# Refining a minibinder against a RES family NAD+ phosphorylase

The target, a RES family NAD+ phosphorylase from Actinomycetota, or possibly one domain of it: MPLGEPPDGAGSLAAFPAHRVAGTTLHRVWRYRSRRGVVRPQPWWFASVPDDAAGGRRFDLPAPMGTCYLATTACAAVLEALQAHLVNLPIDELRARRRVELCAPADAPVAADLVAPSVAGRFGITAAMWAGGDRPLTQRWAYALRRDGWWAIRAGIQHDPTGGERGVALFDHQGSHPPTGGSGGWPHVTHRIDDDADLAAELSTWGVTVRGTADLPFA

The starting design, a 93-residue minibinder: GDDNSEKLKKFFKENGFEFEFPFPAASHEGVLKELEGLSIKEKRKRFKKIMHRLFWENSPDLDDQDIHEYYEEINAFMDKLSDEKLEELIDLF

A model of the two together, with the target as the first chain:
Amino acid sequence: MPLGEPPDGAGSLAAFPAHRVAGTTLHRVWRYRSRRGVVRPQPWWFASVPDDAAGGRRFDLPAPMGTCYLATTACAAVLEALQAHLVNLPIDELRARRRVELCAPADAPVAADLVAPSVAGRFGITAAMWAGGDRPLTQRWAYALRRDGWWAIRAGIQHDPTGGERGVALFDHQGSHPPTGGSGGWPHVTHRIDDDADLAAELSTWGVTVRGTADLPFA
Amino acid sequence: GDDNSEKLKKFFKENGFEFEFPFPAASHEGVLKELEGLSIKEKRKRFKKIMHRLFWENSPDLDDQDIHEYYEEINAFMDKLSDEKLEELIDLF
Repeated sequence: MPLGEPPDGAGSLAAFPAHRVAGTTLHRVWRYRSRRGVVRPQPWWFASVPDDAAGGRRFDLPAPMGTCYLATTACAAVLEALQAHLVNLPIDELRARRRVELCAPADAPVAADLVAPSVAGRFGITAAMWAGGDRPLTQRWAYALRRDGWWAIRAGIQHDPTGGERGVALFDHQGSHPPTGGSGGWPHVTHRIDDDADLAAELSTWGVTVRGTADLPFA
Repeated sequence: GDDNSEKLKKFFKENGFEFEFPFPAASHEGVLKELEGLSIKEKRKRFKKIMHRLFWENSPDLDDQDIHEYYEEINAFMDKLSDEKLEELIDLF
């Protein structure tokens, strides 16, 4: 059965199951050096679906709102950022990117929990929400949740076939700015990915092979 | 690459848009069908959406900020084309 439409009525999703992200560590991988060579030092992007455009990510909101995608582990953030590159990953794709590690403040927005068991029966949620191909439908779900007062979503991630990893999507105003939900900002630190031996070891357990690493230290 | 891909690359370059990613249409018939019966003003608006969709479908390795920047570039390009150039572009699909 395909994923159904969100309920039409305002408030229909107000009692959606909640997941508390406060006090947890979240991660985002972003493209630090754009394909055009521009340095992007800000790790945040709240993406919008343009009014007249097809496309966008699963939970992108219409302008002037936007959606920033986080993951609950560093490895999950890499899996979701690298997508098609995960198979035989070029080292330059790692070099172009960095990871932000952030701590959700005590009053961070609670997330609508798309992976709570009751959502299957109460709302018809399926894994197609984070793994299916109907992006306009998942975007309509994100909009309905935002309409009904949710400022965050917790979901599975597409590039984890085990089903255990989680993403957290934050809603906020469109653009490049830190999350403004919760009081006082979100403490964070940024890391290079290409020199992270622990992350490399974890990616190897997922079968990720990195190509172009043939520099010989003894040569 | 087909002949249309090289003609499209040439058209974009000659009209001020340098674009490294291919725009292979999944179906030329689908594009032309979406434009049937539209005025030139409506064709411009719809063709922007078609270009965004084709770009999205053929660029699986871009992050969301890259995609935003390319959509802005596509919009600017389409807004500057004359009506005559827009019809020429459509004919290449």

All structures and outcomes described here are computational predictions, plausible but not measured in any experiment.

The target's site consists mostly of loops. One part is rich in arginine, with Arg28, Arg31, Arg35, Arg36 and Arg40 alongside the aromatic Trp45. The binder meets it with helix 4 and the preceding loop, both rich in acidic residues. Another part, the target loop from Ser48 to Gly56, presents several small side chains to binder helix 3. Each step makes one mutation in the best design so far and is judged against that design.

## Step 1: Trp56Ser

With Trp56Ser, in binder helix 3, the design ranks about the same. Tryptophan lies against target Gly55 and Gly56, whereas serine finds no lasting partner. The large ring apparently contributes little in this setting, but removing it brings no gain, so Trp56 stays.

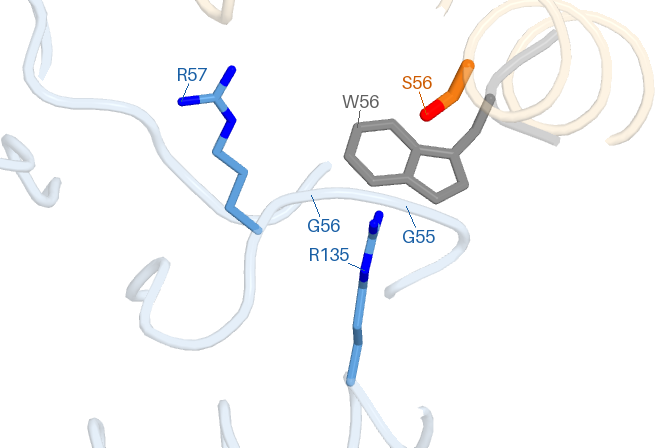
Trp56Ser near target Gly55, Gly56 and Arg57, with the old side chain gray, the new one orange and target residues blue. Dashes in these pictures mark polar contacts in a single prediction; the description keeps to bonds found in a majority of the models.

## Step 2: His68Glu

His68Glu, in helix 4, is predicted to destabilize the complex severely. Histidine rests against target Trp45, and with glutamate the model can no longer place the binder reliably. A carboxylate is probably a poor substitute for a flat ring beside tryptophan. The mutation is discarded.

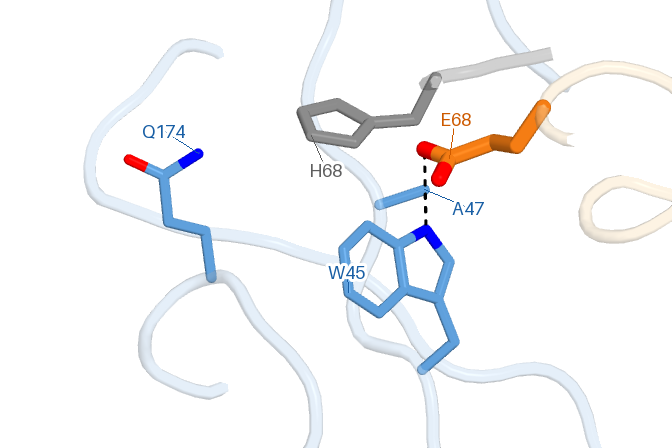
His68Glu beside target Trp45, Ala47 and Gln174.

## Step 3: Pro60His

Pro60His, in the loop before helix 4, leaves predicted affinity essentially unchanged. Proline only grazes target Gln83 and Ala84, and histidine makes no persistent contact. With little apparently lost or gained, the starting design remains the best so far.

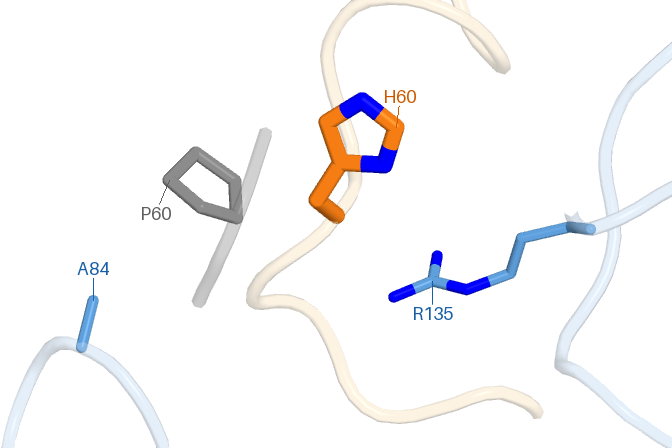
Pro60His with target Ala84 and Arg135.

## Step 4: Gln65Pro

The modelled interface deteriorates sharply with Gln65Pro, near the start of helix 4. Glutamine fits against target Arg40 and Trp45, while the proline variant has no well-defined binding position. Proline lacks glutamine's reach and also constrains the backbone, and this step alone cannot separate those effects. Gln65 is retained.

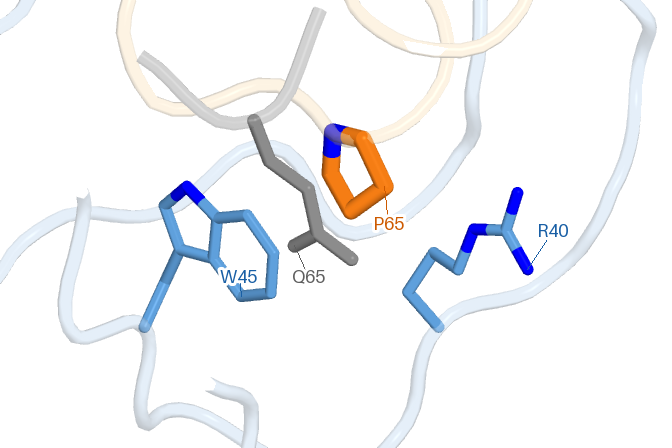
Gln65Pro next to target Arg40 and Trp45.

## Step 5: Gln65Ile

Gln65Ile scores far below the best design so far and is dropped. Glutamine's packing against target Arg40 and Trp45 gives way to an uncertain arrangement of the two proteins. Isoleucine has an ordinary backbone, so proline's rigidity cannot be the shared explanation. More likely the position needs glutamine's length or polar amide, which both replacements lack.

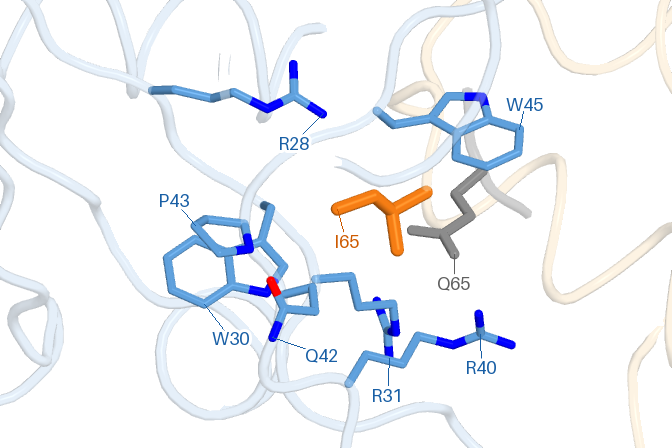
Gln65Ile among target residues including Trp30, Arg40 and Trp45.

## Step 6: Asp66Gln

Predicted affinity is much lower with Asp66Gln, in helix 4. Aspartate forms salt bridges with target Arg31 and Arg40, and the model cannot settle on a complex for the variant. Glutamine can form hydrogen bonds but carries no charge, which suggests that polarity alone is insufficient here. Asp66 stays.

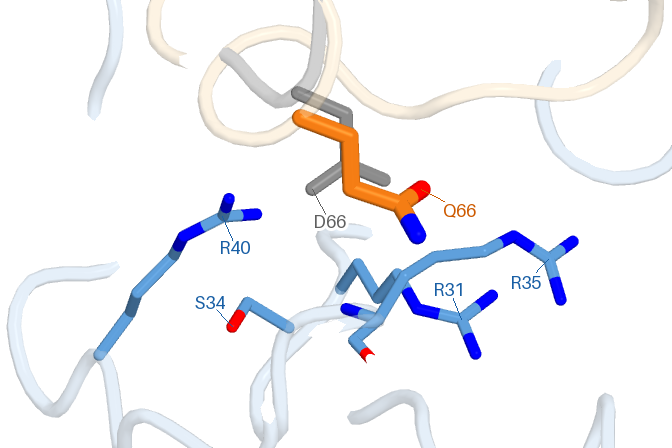
Asp66Gln, overlaid on the earlier design's pose, with target Arg31, Arg35 and Arg40.

## Step 7: Lys49Arg

Lys49Arg, in helix 3, scores about level with the best design so far. Both side chains lie against target Asp52, and arginine adds a hydrogen bond to that residue's backbone. The extra bond brings no evident benefit, perhaps because it only replaces one made with water. Lys49 is kept.

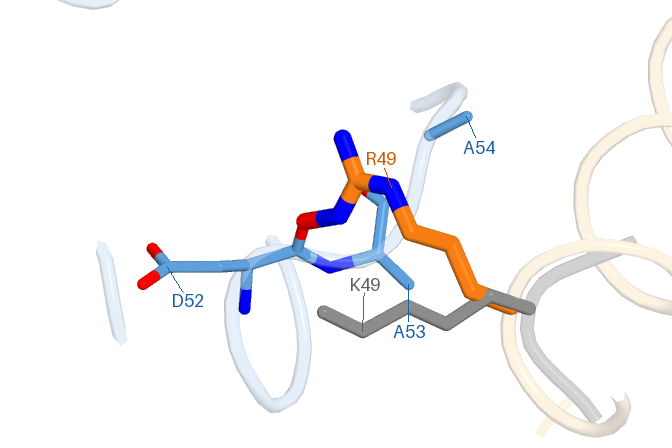
Lys49Arg alongside target Asp52, Ala53 and Ala54.

## Step 8: Asp63Glu

Asp63Glu, just before helix 4, ranks far lower and is rejected. Aspartate touches target Arg31, hydrogen-bonds to its backbone and forms a salt bridge with target Arg40. Glutamate preserves the charge, yet no dependable binding mode emerges. Its additional methylene group probably moves the carboxylate away from the spot where it can serve both partners. A chemically conservative mutation can still be a large geometric change.

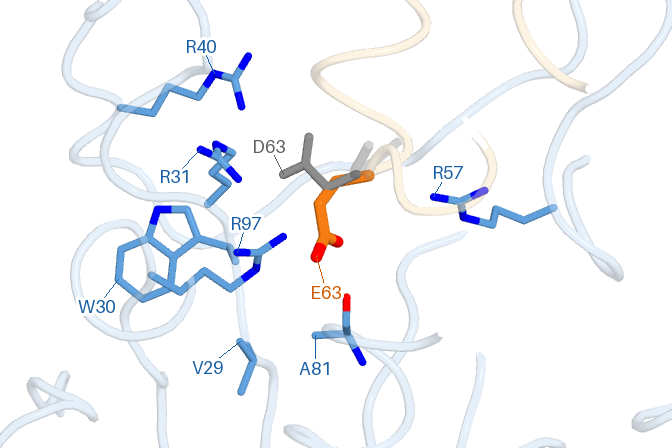
Asp63Glu, superimposed on the earlier design's pose, near target Trp30, Arg31 and Arg40.

## Step 9: Asp66Ala

Asp66Ala is predicted to destabilize the complex greatly. Alanine cannot make the salt bridges to target Arg31 and Arg40, and the binder's placement becomes uncertain. A small nonpolar residue and a longer polar one have now fared alike here, pointing to the lost negative charge as the likely common cause. Aspartate remains.

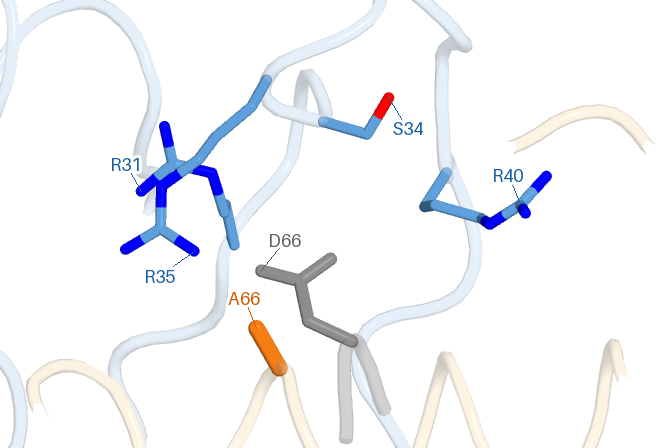
Asp66Ala with target Arg31, Ser34, Arg35 and Arg40.

## Step 10: Gln65His

With Gln65His, the design ranks far below the starting sequence, which is still the best so far. The model finds no convincing complex to replace the one in which glutamine meets target Arg40 and Trp45. Histidine is polar, but its rigid ring presumably cannot occupy the space as a slender, flexible glutamine does.

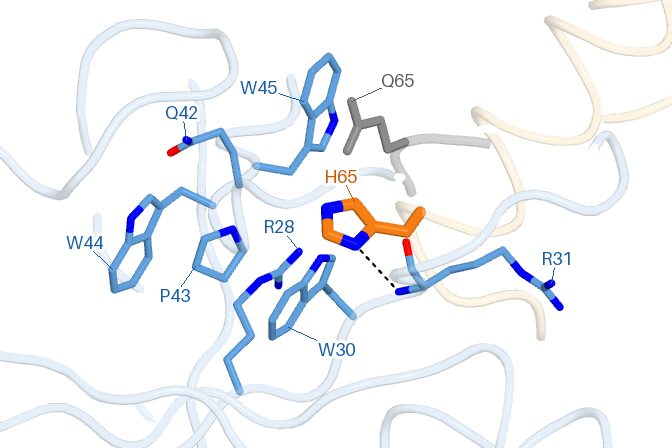
Gln65His among target residues including Trp30, Arg31 and Trp45.

## Step 11: Glu20Asp

The modelled interface improves with Glu20Asp, in a binder loop distant in sequence from helices 3 and 4. Glutamate has no consistent partner, whereas aspartate forms a salt bridge with target Arg35. Since the charge is unchanged, the shorter side chain may hold its carboxylate in a better position or alter the loop's shape. Elsewhere, binder His52 loses contact with target Ala53. This variant becomes the best design so far.

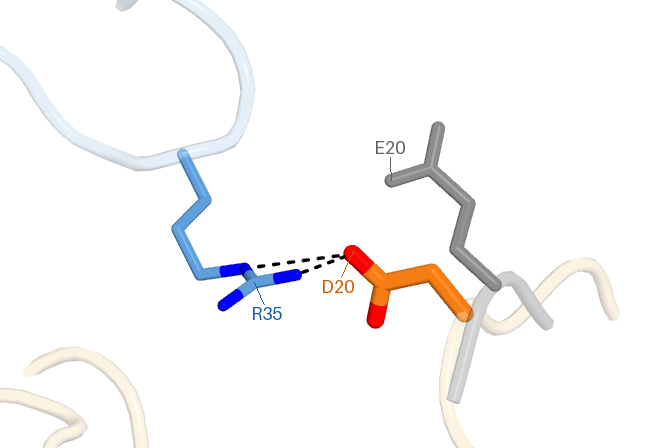
Glu20Asp and target Arg35.

## Step 12: Asp61Leu

Asp61Leu, in the loop before helix 4, makes no appreciable difference to the ranking. In the Glu20Asp design, binder Asp61 touches target Ala84 and His85 and hydrogen-bonds to the Ala84 backbone. Leucine instead lies against target His85 and Glu93, while its backbone bonds to target Arg31 and Arg97.

Other contacts shift too. Binder His52 reaches target Pro50, but binder Asp20 and Asp64 lose their respective salt bridges to target Arg35 and Arg28, and binder Leu62 loses a backbone hydrogen bond to target Arg57. Gains and losses seem to cancel, and the mutation is not carried forward.

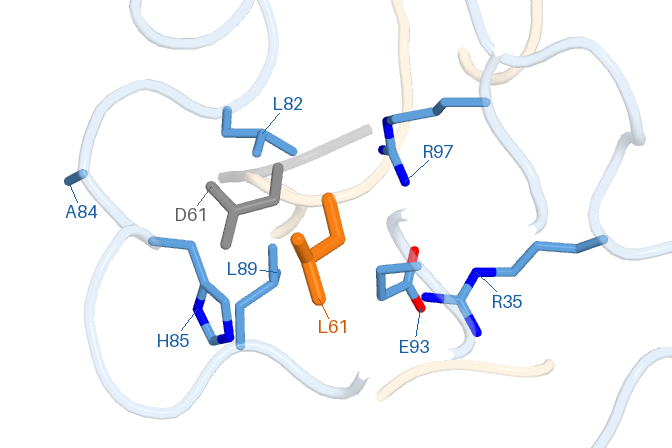
Asp61Leu near target Ala84, His85, Glu93 and Arg97.

## Step 13: Glu69Arg

Glu69Arg, in helix 4, gives far lower predicted affinity. Glutamate pairs with target Arg40, and after the charge reversal the binder has no reliable position on the target. Attraction has probably turned into repulsion at this arginine-rich surface. Glu69 is retained.

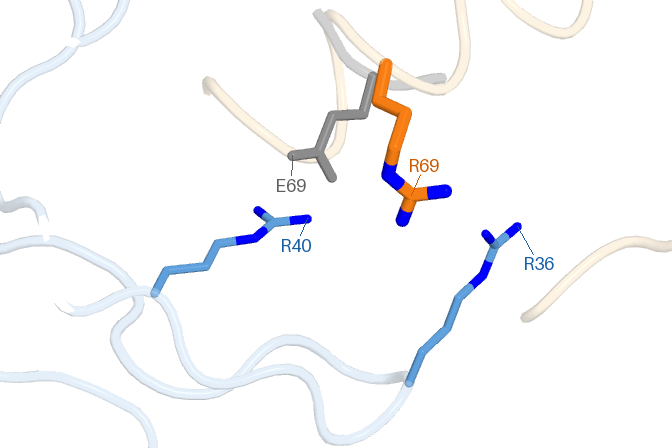
Glu69Arg with target Arg36 and Arg40.

## Step 14: Gln65Ala

Gln65Ala causes the modelled interface to deteriorate badly and is set aside. It removes most of the side chain that meets target Arg40 and Trp45, and no trustworthy complex is predicted. Alanine favors helices and is unlikely to clash, so the simplest reading of all the replacements here is that glutamine's own fit matters.

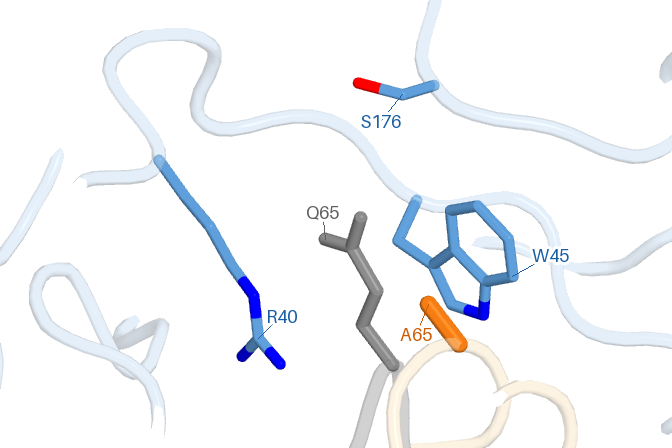
Gln65Ala, placed on the earlier design's pose, with target Arg40, Trp45 and Ser176.

## Step 15: His52Tyr

His52Tyr, in helix 3, is predicted to stabilize the complex. Histidine only brushes target Asp52. Tyrosine settles against target Val49, Pro50, Ala53 and Gly55 and hydrogen-bonds to the backbone of target Ser48. The small residues of this loop plausibly leave room for a larger ring and give its hydroxyl access to the main chain.

Meanwhile, binder Asp20 switches its salt bridge from target Arg35 to Arg36, and binder Lys49 gains contact with target Ala53. The bonds from binder Leu62 to target Arg57 and from binder Asp64 to target Arg28 are lost. His52Tyr joins Glu20Asp in the best design so far.

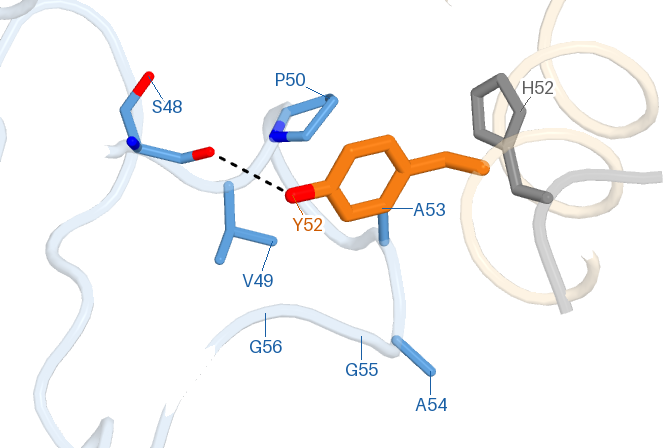
His52Tyr along target Ser48, Val49, Pro50, Ala53 and Gly55.

## Step 16: Trp56Ser

Trp56Ser, now made in the Glu20Asp/His52Tyr background, scores above the best design so far and is kept. Tryptophan covers target Gly55, Gly56 and Arg57, while serine still touches Gly55 and adds a hydrogen bond to the Gly56 backbone. Farther away, the backbones of binder Glu18 and Asp20 bond to target Arg36 and Arg35, respectively, and Asp20 regains its salt bridge to Arg35. Packing is lost between binder Asp20 and target Arg36, and between binder Leu62 and target Arg35.

The same mutation is neutral in step 1, so its value depends on its surroundings. Binder Tyr52, one helical turn away, may hold the target loop within serine's reach, although a role for Asp20 cannot be excluded.

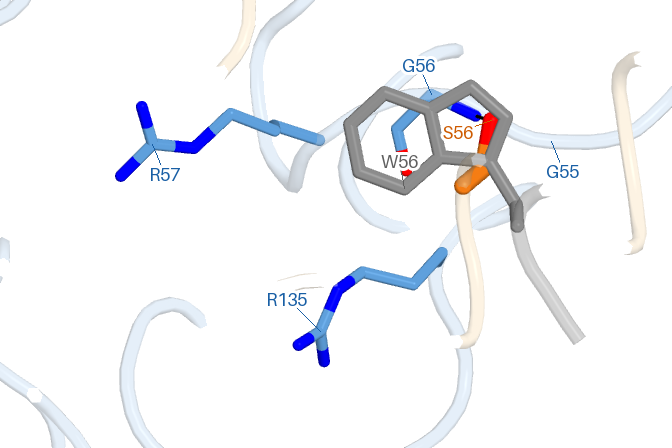
Trp56Ser with target Gly55, Gly56, Arg57 and Arg135.

## Glu20Asp/His52Tyr/Trp56Ser

The best design overall carries Glu20Asp/His52Tyr/Trp56Ser. It ranks far higher than the starting design, and its interface is predicted with confidence.

Its sequence: GDDNSEKLKKFFKENGFEFDFPFPAASHEGVLKELEGLSIKEKRKRFKKIMYRLFSENSPDLDDQDIHEYYEEINAFMDKLSDEKLEELIDLF

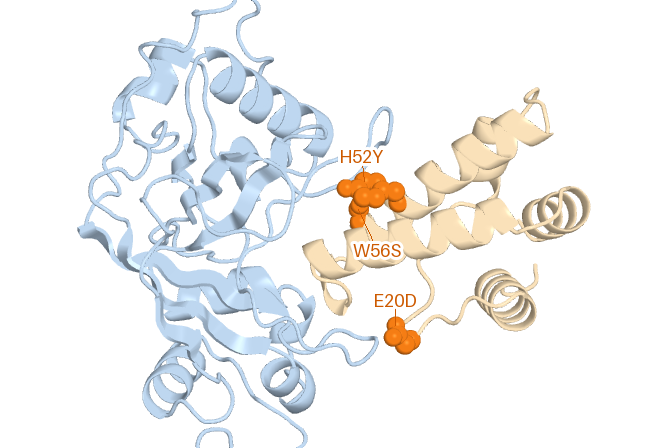
The whole final complex, with the target pale blue, the binder pale orange and the side chains changed by Glu20Asp/His52Tyr/Trp56Ser as orange spheres.

## What the target wants from a binder

The predictions favor carefully placed negative charges opposite the target's arginines. Binder Asp63, Asp66 and Glu69 converge on target Arg40, while binder Asp20 engages target Arg35 and Arg36. Length matters as well as charge, since aspartate outranks glutamate at both 20 and 63. Binder Asp64 and Glu73 also form salt bridges in the final model, but their importance is untested.

Against target Trp45, the predictions favor keeping binder Gln65 and His68. Along the target loop from Ser48 to Gly56, they favor side chains that can bond to the backbone: tyrosine at binder position 52 and, once Asp20 and Tyr52 are present, serine at 56. Binder positions 49, 60 and 61 tolerate the replacements tried, without benefit.

The changes to avoid in the binder, according to the model, are lengthening Asp63, neutralizing Asp66, reversing the charge of Glu69, putting glutamate at 68, and replacing Gln65 with proline, isoleucine, histidine or alanine. The predicted gains come from preserving this sensitive stretch and improving the fit of the regions around it.